User: The target is a haemin-degrading HemS/ChuX domain-containing protein from Enterobacteriaceae, possibly just one domain of it.

Its sequence: MTDVHQFFGLLRKYQLSRQQAFRLVSDDLACRVDRHALPSLLETVRGEGNEIMIFVGNRGCVQIFTGALEKLAPMRGWLNIFNTTFTLHLREESVDEVWVTRKPTSDGHVTSVELFAKDGTQIAQLYGQRSGAPSRRNGASSRPPDP

The starting antibody Fv: VH: QVQLQESGAELVRPGASVKLSCKASGYISAYNYMNWVKQRPGQGLEWIGNIDTNDGEINYNQKFKDKATLTVDKSSNTAYIQLSSPTSEDSAVYYCTRDDGEEIYWGQGTTLTVSA VL: DIQLTQSPALMSASPGEKVTMTCSASSSLFPVYWYQQKPRSSPKPWIYLTSNLASGVPARFSGSGSGTSYSLTISSMEAEDAATYYCQQMYTYPDTFGGGTKLELK

What does the site look like?

Reply: A loop bearing the target's R76 lies between strand residues K71 to M75 and W78, N80, F82 and H89. A helix alongside carries P39, S40, E43 and R46. H: and L: mark the antibody's heavy and light chains, each numbered sequentially, and unprefixed residues are the target's. All the structures and binding effects here come from prediction, with no laboratory measurement behind them.

User: The first step is L:Y93->S + L:D95->T. What happens?

Reply: It is expected to hurt badly. In the starting design, these CDR-L3 residues both hold R76, L:Y93 by packing and L:D95 by a salt bridge. The variant has no reliable pose, plausibly because small neutral side chains supply neither the ring nor the charge.

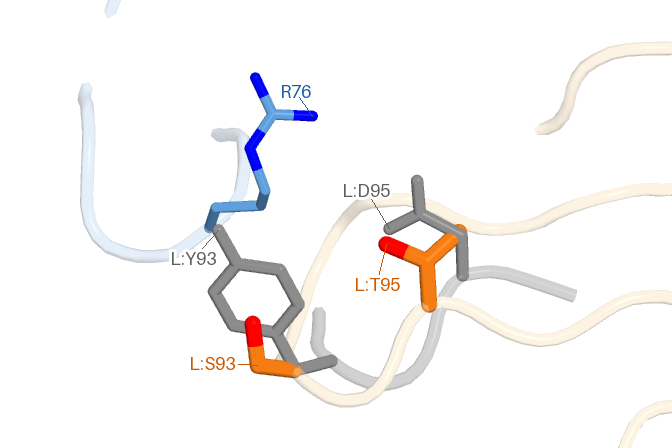
L:Y93->S + L:D95->T beside R76, with old side chains gray, new ones orange and target residues blue. Dashes in these pictures mark polar contacts in a single prediction; the text goes by what most predictions agree on, which may be fewer bonds.

User: And H:E102->G + L:L49->G?

Reply: This is predicted to be very harmful. H:E102 in CDR-H3 and L:L49 in CDR-L2 both rest against F82. Glycines offer no side chain to cover that ring and can loosen the loops, which may be why no dependable complex emerges.

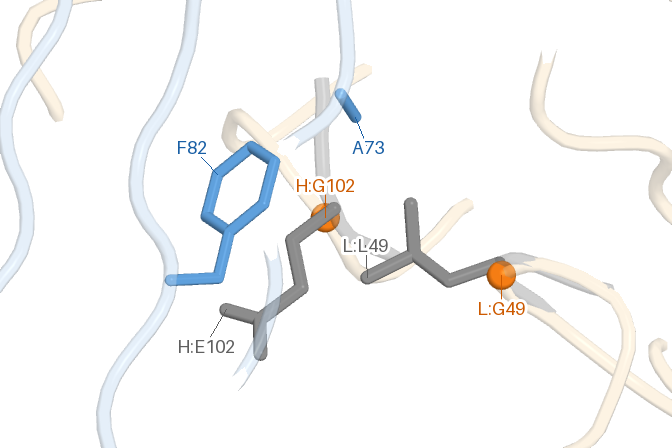
H:E102->G + L:L49->G near A73 and F82, overlaid on the earlier pose.

User: What about L:P31->R + L:N52->D?

Reply: The pair is expected to help, and becomes the working design. In CDR-L1, proline packs on A73 and M75, whereas arginine forms a salt bridge with E43 and a hydrogen bond to the L72 backbone. These probably outweigh its closeness to the positive R46. L:D52, like the asparagine, only grazes K71. Meanwhile L:F30 gains P39, S40 and P74, while L:Y33 loses its packing on M75 and L:L49 on F82.

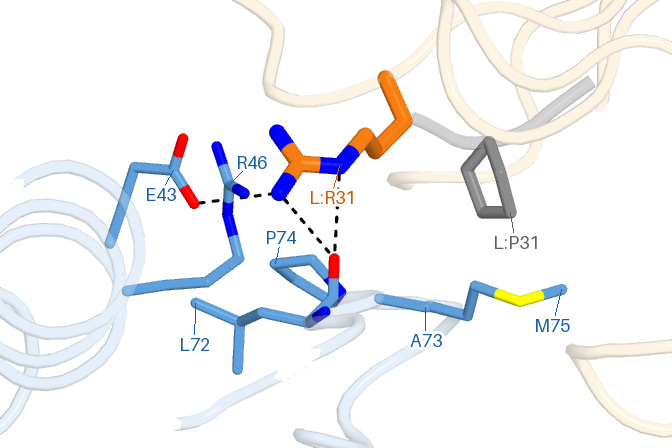
L:P31->R with E43, R46 and L72 to M75.

User: How does H:A30->P + L:F30->Y fare?

Reply: It is predicted to be severely harmful. H:A30 has no steady target contact, but L:F30 lies against P39, S40, E43 and P74. The pose becomes uncertain. An added hydroxyl may suit that patch poorly, or proline may distort CDR-H1.

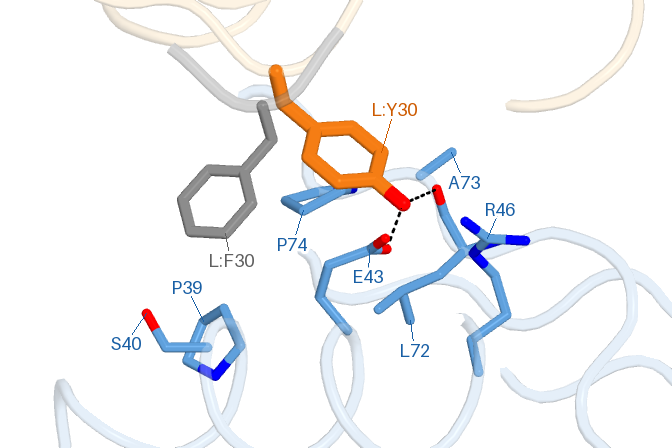
L:F30->Y among P39, S40, E43 and P74.

User: What does H:S29->D + H:E102->P do?

Reply: It is predicted to be helpful, and both replacements are carried forward. H:D29 brushes H89, where serine has no steady contact. H:P102 keeps the packing on F82 and adds K71. A nonpolar ring may suit F82 better than a carboxylate, though either replacement could account for the gain.

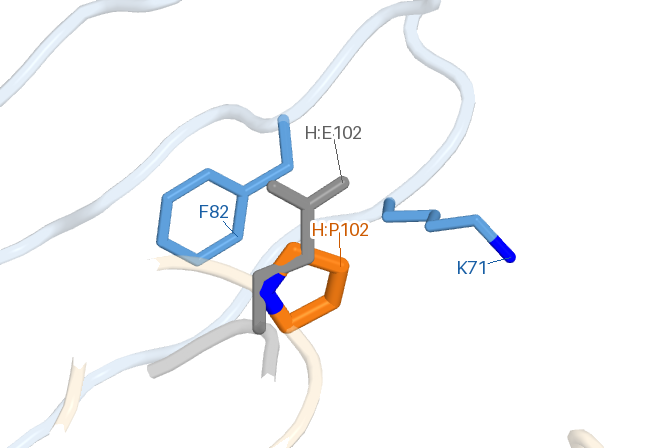
H:E102->P beside K71 and F82.

User: And L:Y33->L + L:Y91->W?

Reply: Expect this to hurt greatly. L:Y33 only skims A73 and M75, while L:Y91 packs on P74 and makes a backbone-to-backbone hydrogen bond with R76. No trustworthy pose remains. A bulkier ring might displace that backbone, but losing L:Y33 could matter too.

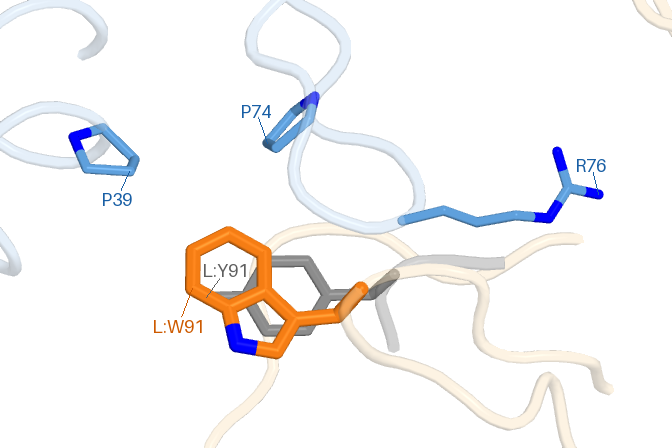
L:Y91->W near P39, P74 and R76.

User: What about L:L49->S + L:Y91->R?

Reply: The prediction is that it is very harmful. L:L49 now packs on K71 and A73, and serine is probably too small and polar to do the same. Arginine replaces the ring against P74, but with the complex unresolved, its share of the loss is unclear.

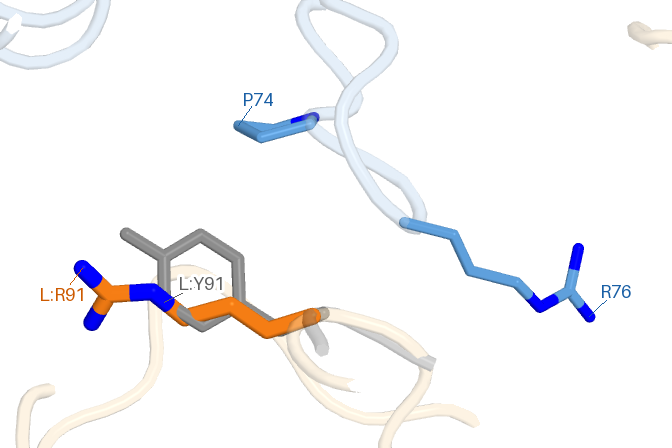
L:Y91->R near P74 and R76, overlaid on the earlier pose.

User: How about H:G101->S + L:M90->W?

Reply: This is expected to hurt substantially. L:W90 keeps methionine's packing on M75 and R76 and its backbone hydrogen bond with R76, while H:S101 packs on F82, which glycine hardly reaches. H:P102 loses K71 and L:L49 loses A73, but new contacts appear, including a salt bridge from H:D52 to the target's R91. The contacts do not explain so large a drop.

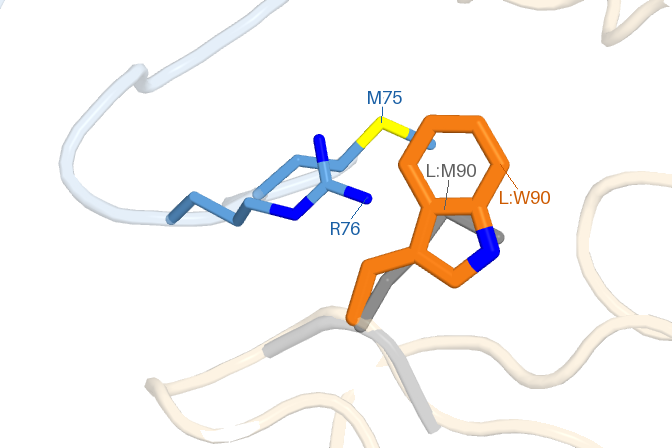
L:M90->W against M75 and R76.

User: Next is L:D52->Y + L:Y91->F.

Reply: That is predicted to be highly harmful. In the working design, L:D52 has settled into a salt bridge with K71, which tyrosine cannot make. L:F91 keeps a ring for P74 and lacks only the hydroxyl. The model cannot place this variant with confidence, and the missing charge is one plausible cause.

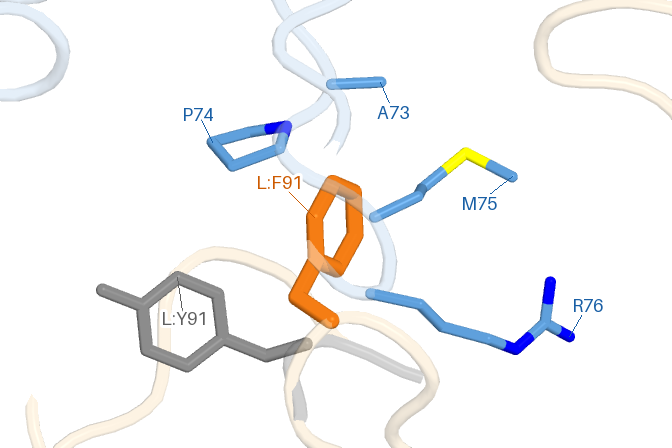
L:Y91->F beside A73 to R76, overlaid on the earlier pose.

User: And H:Y33->N + L:D95->N?

Reply: Together they are expected to hurt a great deal. H:Y33 hydrogen-bonds to W78, probably beyond asparagine's reach. L:N95 has aspartate's shape without the charge that pairs with R76. As in the first step, removing that acid coincides with an unreliable pose.

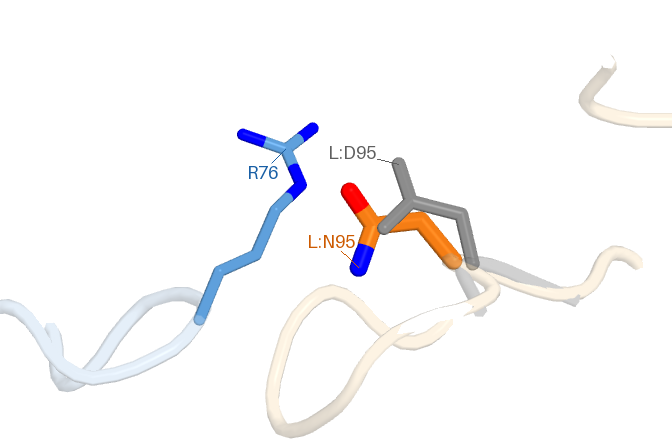
L:D95->N near R76, overlaid on the earlier pose.

User: What comes of H:Y31->H + L:Y91->I?

Reply: It is predicted to be strongly harmful. H:Y31 in CDR-H1 packs on W78 and H89, and histidine may be too polar there. Branched isoleucine may also fit P74 differently from tyrosine. No credible pose is available to tell these apart.

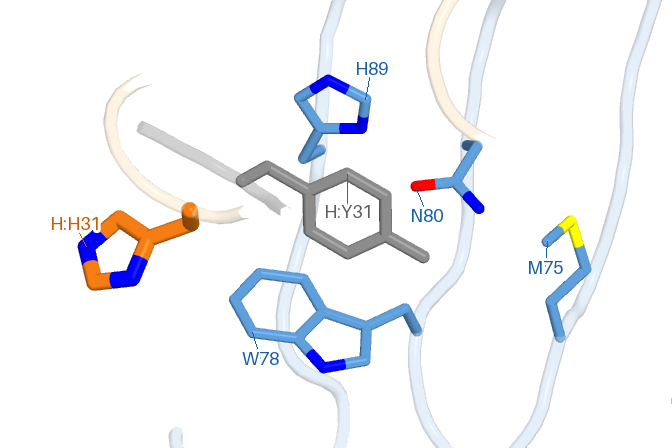
H:Y31->H near M75, W78, N80 and H89, overlaid on the earlier pose.

User: What about H:Y31->L + L:M90->I?

Reply: This step is expected to help, and gives the new working design. H:L31 still packs on W78 and H89, and L:I90 preserves methionine's contacts with M75 and R76. Compact hydrophobic side chains may simply fit better. Elsewhere H:D29 packs on H89 and the framework residue L:Y48 hydrogen-bonds to K71, while H:P102 lets go of K71 and L:L49 of A73.

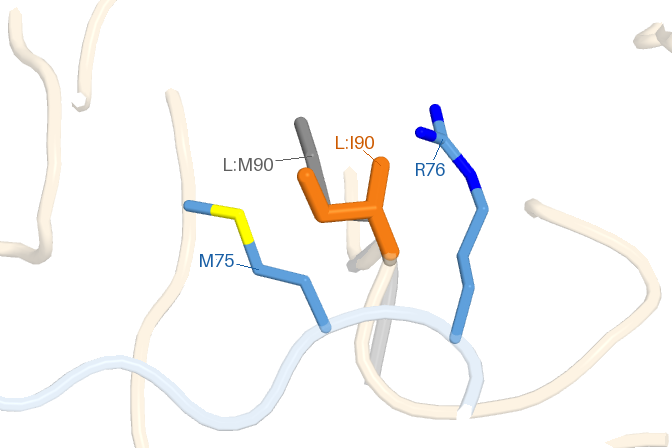
L:M90->I against M75 and R76.

User: And L:F30->Y + L:D52->G?

Reply: They are expected to hurt considerably. L:Y30 keeps P74 but loses phenylalanine's contacts with P39, S40 and E43. Glycine gives up the salt bridge to K71, and the L:Y48 hydrogen bond goes too. L:L49 regains A73, but the hold on both the helix and K71 looks weaker.

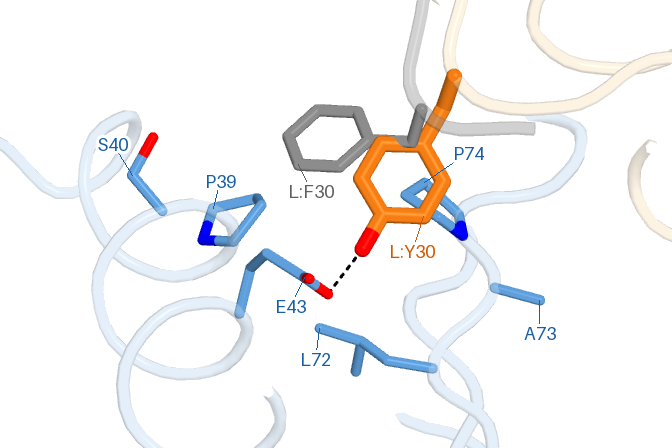
L:F30->Y with P39, S40, E43 and P74.

User: How does H:I28->T + H:D99->E turn out?

Reply: It is predicted to be helpful, so both join the working design. Neither residue at H:28 touches the target steadily, and H:E99 in CDR-H3 keeps aspartate's salt bridge to R76. The longer acid may reach the arginine more comfortably, though the unchanged contacts leave the cause open.

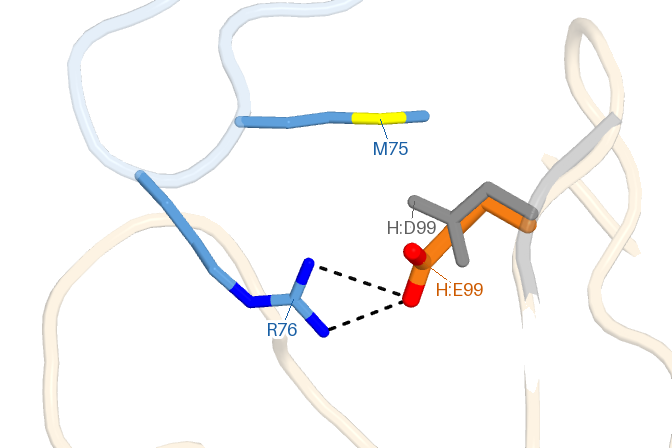
H:D99->E beside M75 and R76.

User: What about H:L31->Y + L:L49->K?

Reply: This is predicted to be very harmful. Tyrosine returns to face W78 and H89, while lysine replaces a leucine that packs on K71. The pose is no longer dependable. Since earlier designs accommodate H:Y31, repulsion between the two lysines seems the likelier cause.

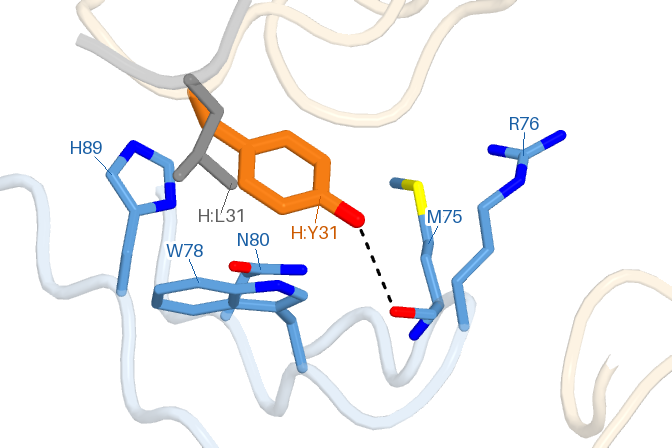
H:L31->Y near M75, R76, W78, N80 and H89.

User: And L:I90->V + L:Y91->R?

Reply: The pair is predicted to be harmless but no improvement, so it is not kept. Valine retains the packing on M75 and R76. L:R91 still packs on P74 and adds a salt bridge to E92, and both backbone bonds to R76 survive. Tyrosine is therefore not essential here, which suggests that L:L49->S matters in the earlier loss with L:R91.

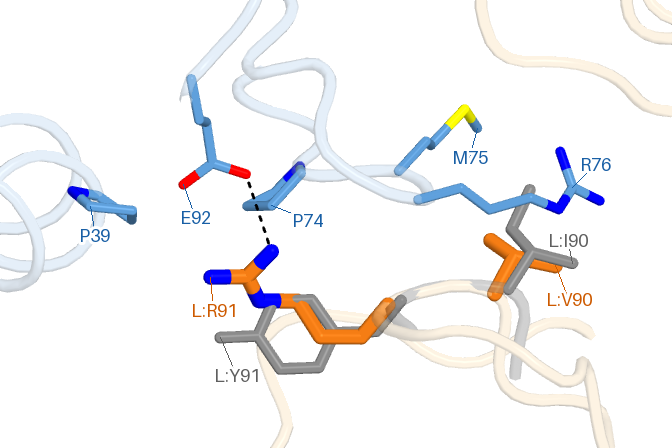
L:Y91->R + L:I90->V near P39, P74, M75, R76 and E92.

User: What does H:D52->E + L:F30->W do?

Reply: It is predicted to be harmless, with about the same result, and the working design stays. Neither acid at H:52 in CDR-H2 makes steady contact. L:W30 covers P39, S40, E43 and P74 as phenylalanine does, so tyrosine's difficulty may lie in its hydroxyl rather than its size.

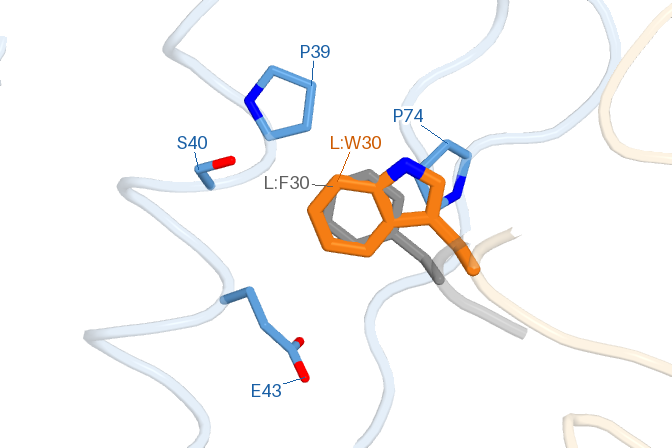
L:F30->W against P39, S40, E43 and P74.

User: Which design is best overall?

Reply: The one carrying H:I28->T + H:S29->D + H:Y31->L + H:D99->E + H:E102->P + L:P31->R + L:N52->D + L:M90->I. It is predicted to bind far better than the start, with a confidently modelled interface.

Its sequence: VH: QVQLQESGAELVRPGASVKLSCKASGYTDALNYMNWVKQRPGQGLEWIGNIDTNDGEINYNQKFKDKATLTVDKSSNTAYIQLSSPTSEDSAVYYCTREDGPEIYWGQGTTLTVSA VL: DIQLTQSPALMSASPGEKVTMTCSASSSLFRVYWYQQKPRSSPKPWIYLTSDLASGVPARFSGSGSGTSYSLTISSMEAEDAATYYCQQIYTYPDTFGGGTKLELK

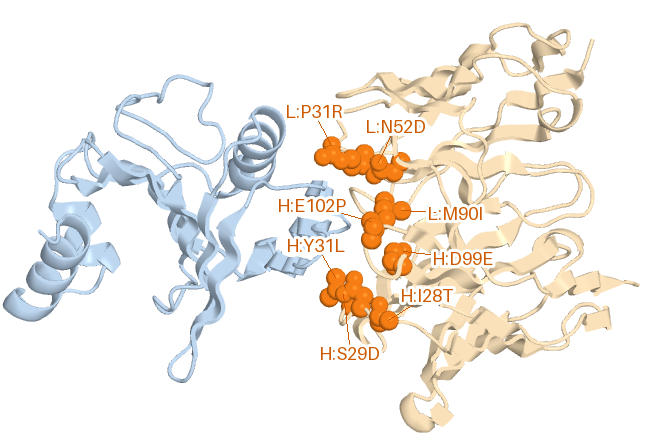
The whole final complex, with the target pale blue, the binder pale orange and side chains that differ from the start as orange spheres.

User: So what does this target want from a binder?

Reply: Above all, the predictions favor surrounding R76: acids at H:99 and L:95, a hydrogen bond from H:N35, packing from L:Y93 and backbone bonds from L:90 and L:91. Around that center, they favor complementary charges, with L:R31 facing E43 and L:D52 facing K71, supported by L:Y48.

For packing, they favor phenylalanine or tryptophan at L:30 against the helix and P74, a compact aliphatic residue at L:90 on M75, leucine at L:49 beside K71, and proline at H:102 on F82. Tyrosine suits L:91, with arginine tolerated alongside L:V90. W78 and H89 are served by leucine at H:31, with hydrogen bonds from H:Y33 and H:D29 respectively.

They disfavor removing the acids at L:95 or L:52, shrinking L:49 or making it positive, tyrosine at L:30, tryptophan at L:90 and glycine at H:102. Every step pairs two replacements, so each of these single-position preferences remains an inference.